# Designing a minibinder for a RimJ/RimL family N-acetyltransferase

The target is a RimJ/RimL family protein N-acetyltransferase from Roseobacteraceae.

Target sequence: MTVASVITTPRLRLRRPEPSDLPAYTAYYMGPRSHFVRGPYTKAQCFEKFATVLGHWQIRRFGRYTITLEDRPIGHVGPLMIEGDKAPELTWTLWDGAEEGNGYATEAAAAVRDHLLGEAGWTLLEILVQPDNAASLAVARKLGAVLTDQDAPDWYPGCLTFHLTTEPMQ

Starting binder: MSAKKRKKIGLSAFEVAMKAMKEGKLSEEDAKDYFMVIMELLGEPEKGLQKELRKIFEKELKIERAKN

Structure prediction before any mutation:
Amino acid sequence: MTVASVITTPRLRLRRPEPSDLPAYTAYYMGPRSHFVRGPYTKAQCFEKFATVLGHWQIRRFGRYTITLEDRPIGHVGPLMIEGDKAPELTWTLWDGAEEGNGYATEAAAAVRDHLLGEAGWTLLEILVQPDNAASLAVARKLGAVLTDQDAPDWYPGCLTFHLTTEPMQ
Amino acid sequence: MSAKKRKKIGLSAFEVAMKAMKEGKLSEEDAKDYFMVIMELLGEPEKGLQKELRKIFEKELKIERAKN
């Protein structure tokens, strides 16, 4: 089962990441809004992290899609699987703070969830969110994610872990 | 994760939610979703606390609605 190269939603087009996304990516990760993902980062670190975004697609044949609004890159969303022997993580970030509050993260994440758990035949996605990240926790709930009792991994201390599965929450 | 740790995290998250609401940084819809996550995190061992936090939360929603 392969993942789609492009996913469309009523307002958004989710496409493969491109080198031209680097400026918008860097503005987010160098800025203060990246604190929930251990930012801010240096310009060099942002380049390395973005190279991983591109490389993940080459290595895994899936990854985070760039969220575009009228062709403008505003963030990314998609499965992340660094270690390969753990459930993939569904993660989302709006790079452009001006686009927050419009439901774009939920719209994008729901479309990826539906594609992965449907056509792609995946059975489990994890979501890891810091408990003080109100916006992302609201998104996780809107996606129907189920809070688990899992302890946070050492690399992301304090986070809550949710699951999305093919079986709906009762 | 232990019930004690869940209670500590849940109370801290509730304070974050209340501050964000008062500052106009969290929509009513997002505030309700976040609150429900906090209630689920606290769970059955904290039914009394859940009831008290719900009263506080609903009171704040009414205050915020009156501002609009």

Every structure here is computed, and every statement about binding comes from a prediction, not a measurement.

## Around the target's Arg141 and Lys142

What does D33A do? Asp33, in the binder's second helix, rests against the target's Ala138 and forms salt bridges with its Arg141 and Lys142. The candidate is predicted to impair binding. Alanine still meets Ala138 and Arg141, but it cannot pair with a positive charge, which probably explains the loss.

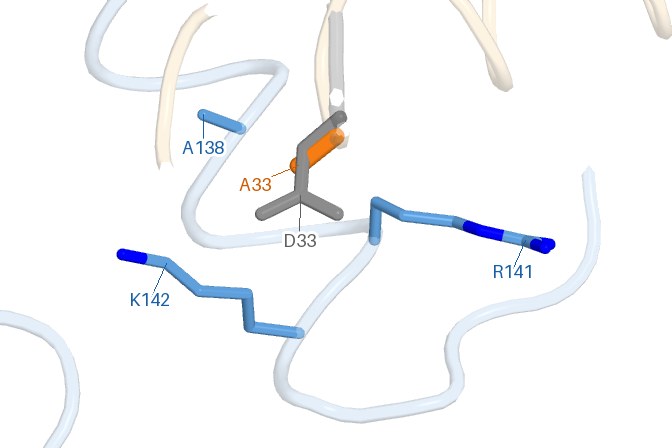
D33A beside target Ala138, Arg141 and Lys142, with the old side chain gray, the new one orange and target residues blue. Only one of the repeated predictions is pictured each time, with dashes for its possible hydrogen bonds; only those that persist from model to model count as bonds in the text.

How about D33W, which gives that same salt-bridging position a large aromatic ring? Predicted binding is greatly reduced. The model cannot place the binder reliably, perhaps because tryptophan both removes the charge and crowds the target's helix. The starting binder remains the working design.

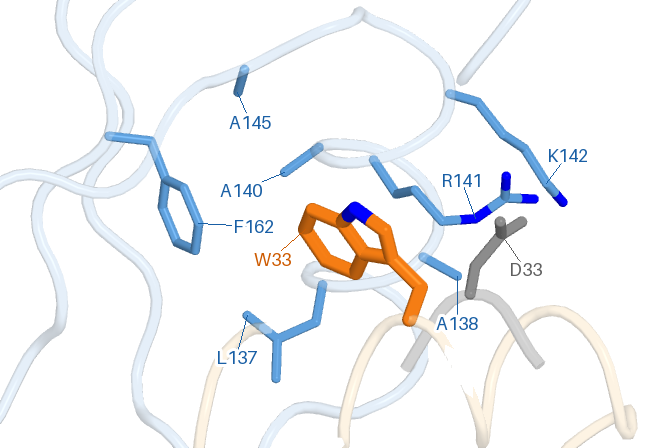
D33W with target residues including Ala138, Arg141 and Lys142.

What follows from A13S+M36E? Ala13, in the binder's first helix, only grazes target Pro131, while Met36, in the second, lies against target Arg141. The candidate scores above the starting binder and becomes the working design. Ser13 now makes a hydrogen bond to the backbone of Pro131, and Glu36 keeps the contact with Arg141 while bringing a complementary charge near it. Either could help, and neither is tested alone.

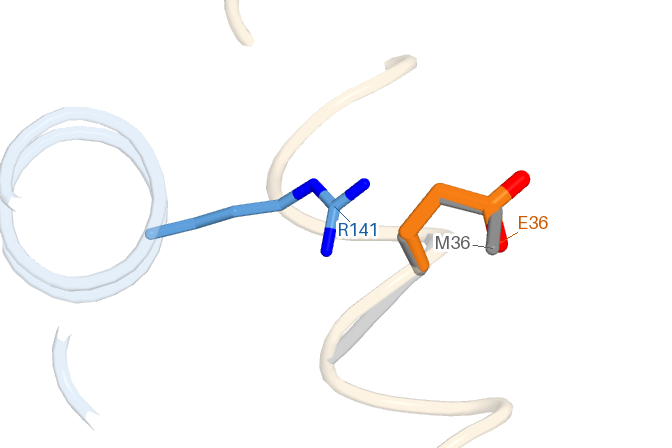
M36E next to target Arg141.

What happens with V16F+V37A? The binder's Val16 touches target Asp132, and its Val37 sits among target Leu137, Arg141 and Phe162. The pair is predicted to destabilize the complex severely, and no dependable arrangement emerges. Alanine may leave a hydrophobic patch underfilled, or phenylalanine may be too bulky beside Asp132.

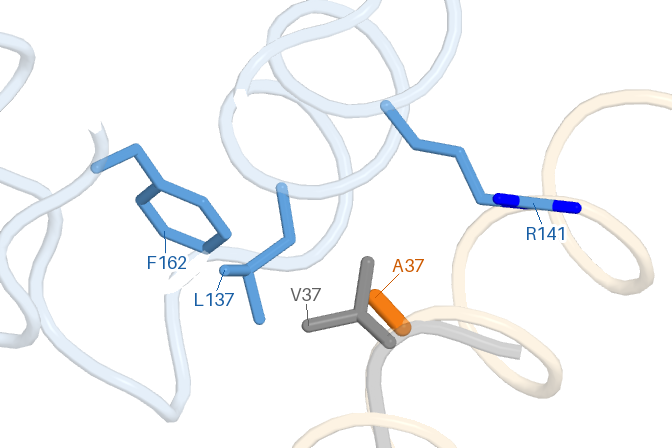
V37A among target Leu137, Arg141 and Phe162.

And A17L+M18L+D33A+K62E? The binder's Ala17, Met18 and Lys62 have no lasting contact with the target, whereas Asp33 still pairs with target Arg141 and Lys142. Predicted binding is improved, and all four changes enter the working design.

Ala33 again touches only target Ala138 and Arg141, and the other new residues stay off the interface, so the contacts do not explain the gain. Those residues might steady the binder's fold, or the earlier A13S+M36E might make Asp33 easier to spare. A change's effect alone need not foretell how a combination containing it will fare.

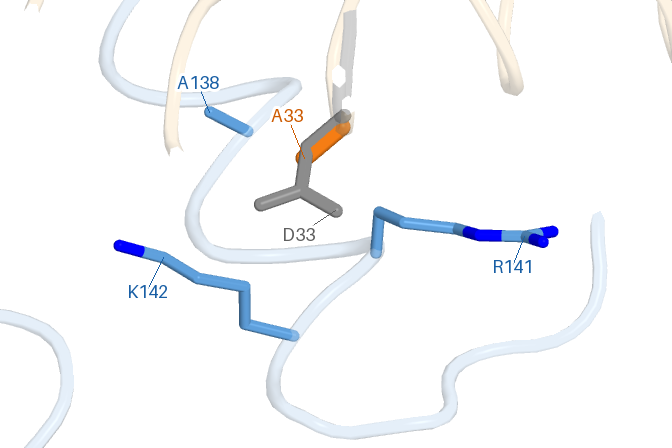
D33A with target Ala138, Arg141 and Lys142.

## Facing the target's Pro131 to Lys142

What comes of V16I+E29Q? The binder's Val16 meets target Asp132, and Glu29, in its second helix, leans on target Lys142. By the model, this candidate is much less likely to bind. Ile16 preserves its contact, but Gln29 hardly reaches Lys142. Removing a negative charge near that lysine is a plausible cause, though the larger side chain at 16 may share the blame.

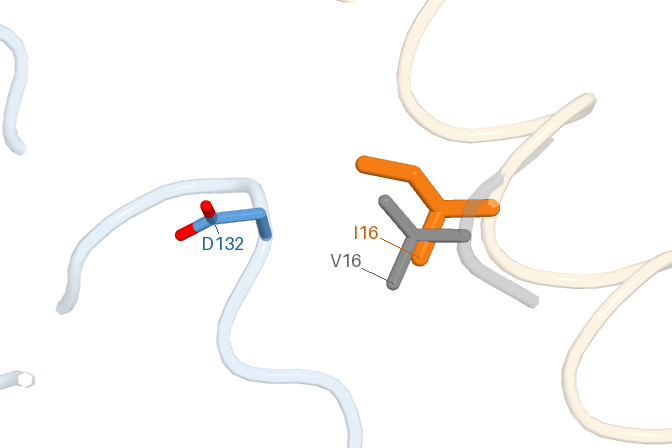
V16I beside target Asp132.

How does Y34F+L41K fare? The binder's Tyr34 hydrogen-bonds to the backbone of target Pro131 and covers target Ala134 and Leu137. Its Leu41 nestles against target Leu147 and Leu160. The candidate scores far below the working design, with its placement left uncertain. Phenylalanine lacks the hydroxyl for that bond, and lysine would bring a charge to a pair of leucines, so both changes are suspect.

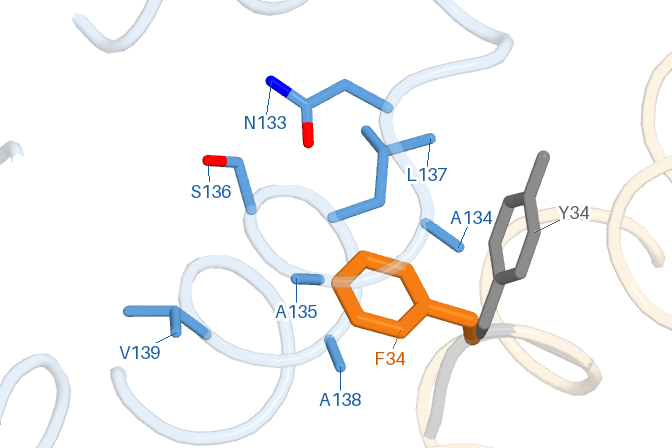
Y34F, overlaid on the earlier design's pose, near target Ala134, Leu137 and Ala138.

What about D30M+V37Y? The binder's Asp30 touches target Ala138 and forms a salt bridge with target Lys142, while Val37 contacts target Arg141 and Phe162. These changes are predicted to impair binding greatly, and the model settles on no trustworthy complex. Methionine cannot make the salt bridge, and tyrosine may overfill a space that suits valine.

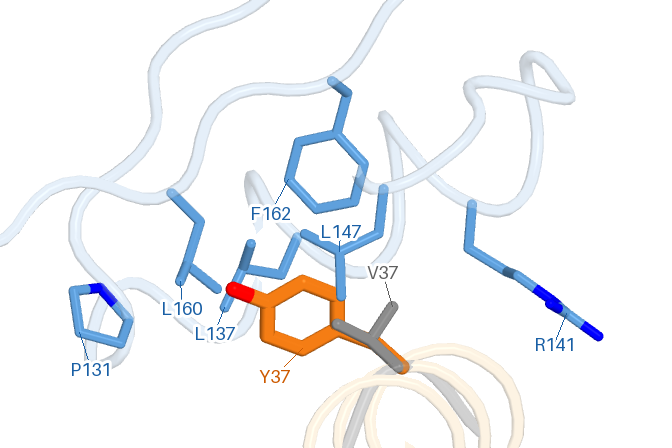
V37Y, overlaid on the earlier design's pose, amid target Leu137, Arg141, Leu160 and Phe162.

What does Y34Q do by itself? It replaces the tyrosine that spans target Pro131, Ala134 and Leu137 with a flexible amide. Predicted binding is sharply reduced, and the binder's position becomes unclear. The loss belongs to this one change. Glutamine can form hydrogen bonds, so that ability alone is not enough here, and the reach and shape of the side chain probably matter.

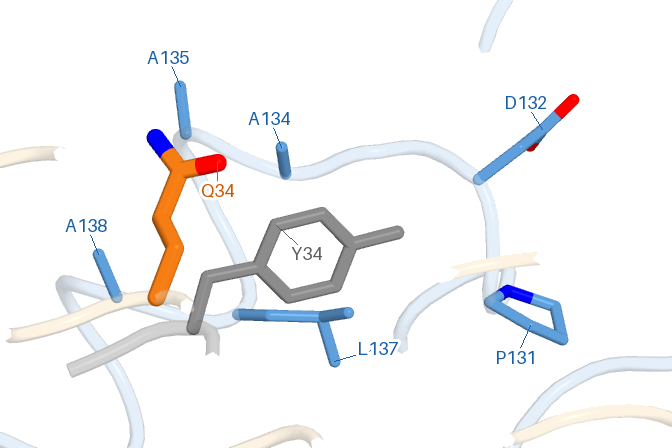
Y34Q near target Pro131, Ala134 and Leu137.

Where does V16R+D30F+A33D+Y34L lead? On the target, Val16 meets Asp132, Asp30 meets Ala138 and Lys142, Ala33 meets Ala138 and Arg141, and Tyr34 meets Pro131, Ala134 and Leu137. The set is predicted to destabilize the complex heavily, and no reliable structure results. Arg16 and Asp33 could in principle find opposite charges, but any such benefit seems outweighed, perhaps by losing Asp30's salt bridge and Tyr34's hydrogen bond.

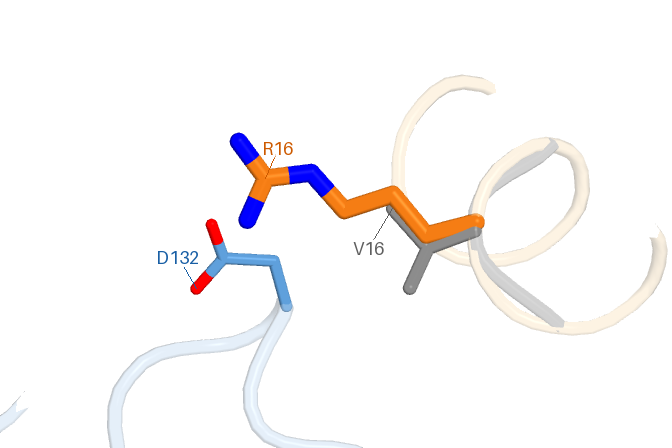
V16R, overlaid on the earlier design's pose, beside target Asp132.

What is the effect of A33I, where the binder's alanine sits against target Ala138 and Arg141? The candidate scores below the working design. Isoleucine reaches target Lys142 as well, but Ser13 loses its hydrogen bond to target Pro131, Glu29 leaves Lys142, and Val37 leaves target Phe162. A branched side chain may wedge the helices apart, which would agree with the result for tryptophan. A local gain in contact can cost contacts elsewhere.

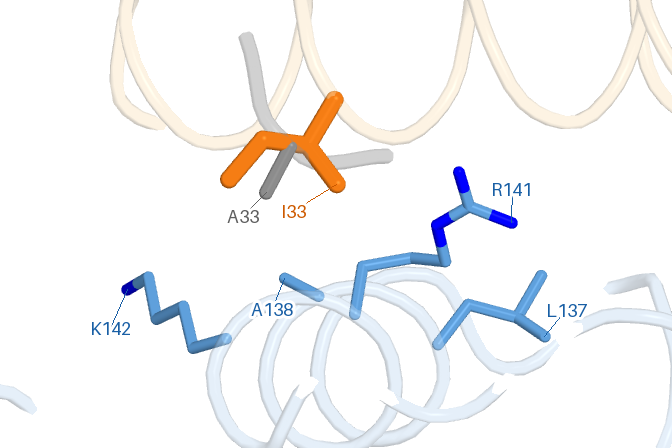
A33I with target Leu137, Ala138, Arg141 and Lys142.

## The binder's loops and second helix

What should we expect of M1L+V16I+L26I+E40A? The binder's Met1 makes a backbone-to-backbone hydrogen bond with target Asp149, Val16 touches target Asp132, and the loop residue Leu26 touches target Ala134. Glu40 pairs with target Arg141 and lies against target Leu147. The model finds this candidate far less likely to bind.

Leu1 keeps the backbone bond, adds contact with Asp149 and hydrogen-bonds through its backbone to target Asp151, and Ile16 stays on Asp132. However, Ile26 merely brushes Ala134, and Ala40 gives up the salt bridge and most contact with Leu147. These losses may outweigh the gains at the tip of the chain.

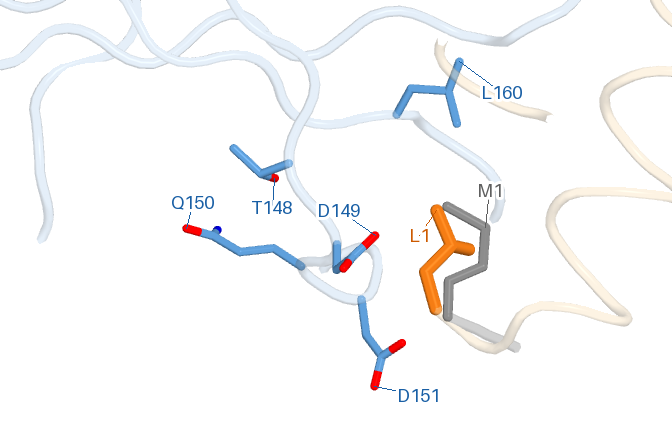
M1L near target Asp149, Asp151 and Leu160.

What happens under L26A+D30N+E36R+L41R? On the target, Leu26 touches Ala134, Asp30 engages Ala138 and Lys142, Glu36 skims Arg141, and Leu41 meets Leu147 and Leu160. Predicted binding is reduced by a wide margin. The binder adopts a different pose, in which none of the new residues holds a lasting contact. Removing acids and adding arginines probably works against the target's positive Arg141 and Lys142, while hydrophobic contact is sacrificed too.

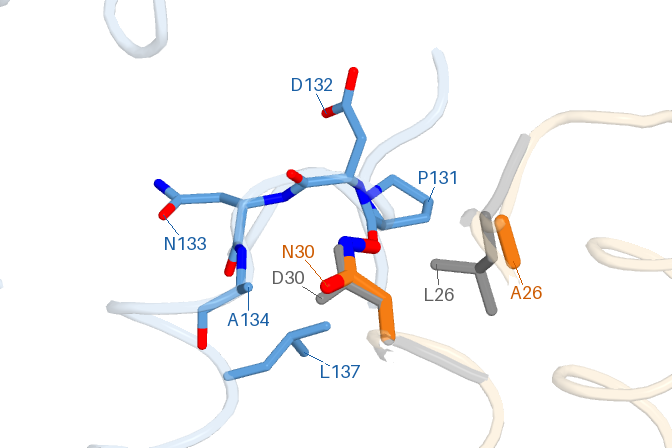
D30N and L26A, with the old binder overlaid on the new pose, near target Pro131, Asp132, Ala134 and Leu137.

And E29D+D30E+Y34M+V37A? The binder's Glu29 and Asp30 both meet target Lys142, Tyr34 bonds to target Pro131, and Val37 contacts target Arg141 and Phe162. This candidate scores well below the working design and cannot be docked with confidence. The acids keep their charge but change their reach, methionine cannot replace tyrosine's hydrogen bond, and alanine fills less space than valine. Any of these could contribute.

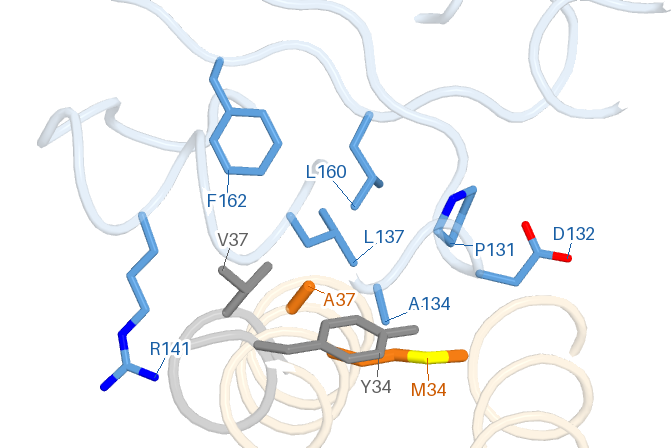
Y34M and V37A among target Pro131, Ala134, Leu137, Arg141 and Phe162.

What does E36H do, given that the binder's Glu36 makes only slight contact with target Arg141? It is predicted to impair binding. Histidine lies against Arg141 and hydrogen-bonds to it, but the binder's Glu40 loses its salt bridge to that same arginine. The new bond seems a poor trade for that pairing and a nearby negative charge.

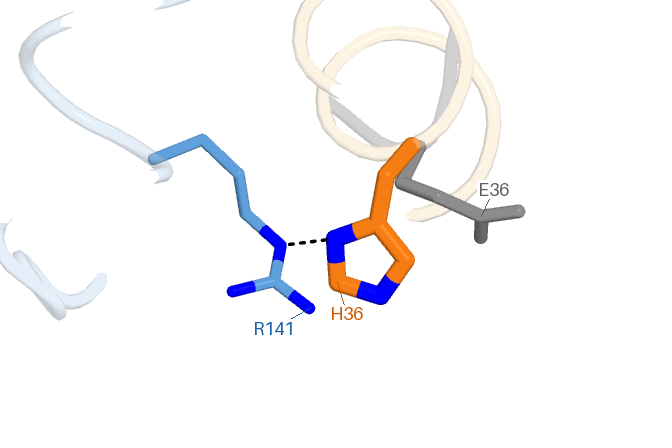
E36H next to target Arg141.

How does E29Q+E40W turn out? The binder's Glu29 rests on target Lys142, and Glu40 pairs with target Arg141 while touching target Leu147. By the model, binding is much less likely.

The pose shifts, with Gln29 off the target and Trp40 against target Ala140, Arg141 and Phe162. The binder's Met1 now lies along target residues 147 to 149 but loses its backbone bond to Asp149. Its Arg6 loses a salt bridge to that aspartate, and its Ile9 leaves target Pro131. The large ring may find new surface only by pulling the binder out of register, though E29Q could contribute.

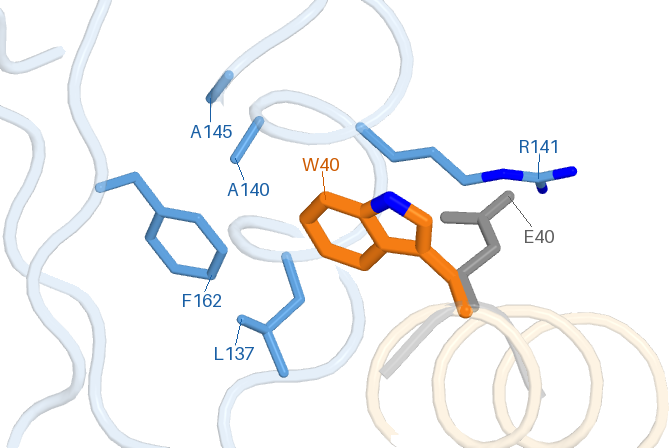
E40W, with the old binder overlaid on the new pose, near target Ala140, Arg141 and Phe162.

What of E29Y+V37M, which replaces the glutamate against target Lys142 and the valine against target Arg141 and Phe162? It is predicted to destabilize the complex strongly, and no convincing binding mode appears. Methionine is hydrophobic like valine but longer and unbranched, so it may fit poorly, and tyrosine removes another acid from the basic patch.

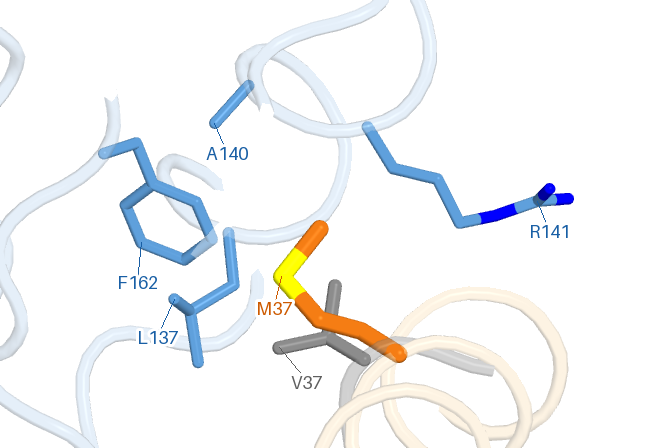
V37M among target Leu137, Ala140, Arg141 and Phe162.

What results from R6W+E29D+E36K+E40L? The binder's Arg6 forms a salt bridge with target Asp149, Glu29 touches target Lys142, Glu36 grazes target Arg141, and Glu40 engages Arg141 and target Leu147. Predicted binding is greatly reduced, and the model cannot say where the binder sits. Trp6 and Leu40 cannot form salt bridges and Lys36 would face a like charge, so lost charge complementarity is a reasonable guess.

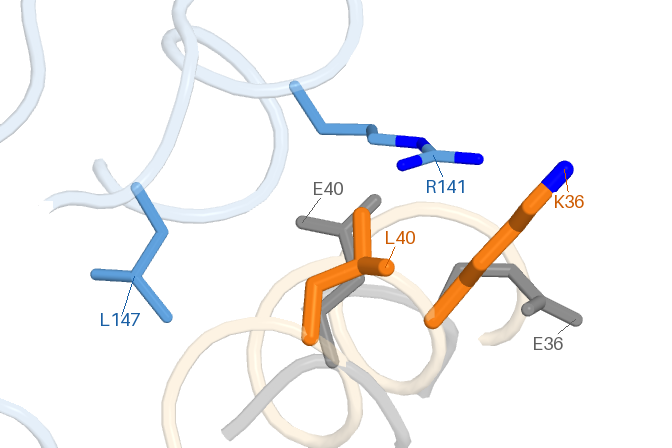
E40L and E36K, overlaid on the earlier design's pose, beside target Arg141 and Leu147.

What does Y34S do to the position where the binder's tyrosine bonds to target Pro131 and covers target Ala134 and Leu137? It is predicted to improve binding and joins the working design. Serine touches Ala134 and hydrogen-bonds to its backbone. The binder's Leu26 also gains target Ala135, and its Ile38 reaches Leu137.

A short side chain may let the helices settle closer while still bonding to the target's backbone. Tyrosine and serine both offer a hydroxyl, which glutamine, phenylalanine, leucine and methionine lack, although the last three appear only alongside other changes.

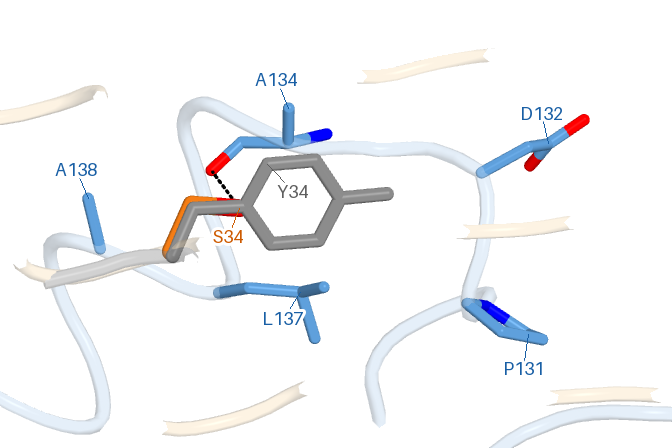
Y34S near target Pro131, Ala134, Leu137 and Ala138.

## The whole interface

The best design carries A13S+A17L+M18L+D33A+Y34S+M36E+K62E. It scores far above the starting binder, and its interface is predicted with confidence.

Final binder: MSAKKRKKIGLSSFEVLLKAMKEGKLSEEDAKASFEVIMELLGEPEKGLQKELRKIFEKELEIERAKN

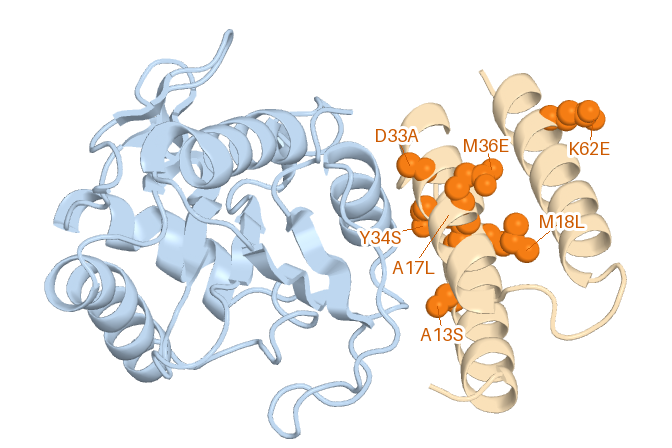
The final complex, with the target pale blue, the binder pale orange and side chains that differ from the start as orange spheres.

So what does this target want? The predictions favor a second helix with small residues facing the target's own helix: alanine at 33 in this background, and serine at 34 to bond with the backbone of target Ala134. They favor moderately sized hydrophobic residues alongside, with Val37, Ile38 and Leu41 covering target Leu137, Phe162, Leu147 and Leu160, and Leu26 against target Ala134 and Ala135.

Near target Arg141 and Lys142, they favor acids, with Asp30 supplying a salt bridge and Glu36 lying against the arginine. Glu29 and Glu40 make no steady contact in the final model, but every candidate replacing them scores much lower. From the binder's front end, Met1 and Arg6 hold target Asp149, Ile9 and Ser13 hold target Pro131, and Val16 meets target Asp132.

The predictions argue against bulky hydrophobic residues at 33, glutamine at 34 and histidine at 36, each tested alone. Less certainly, since the evidence comes from combined changes, they discourage resizing Val37, removing the acid at 30, and placing positive charges at 36 or 41.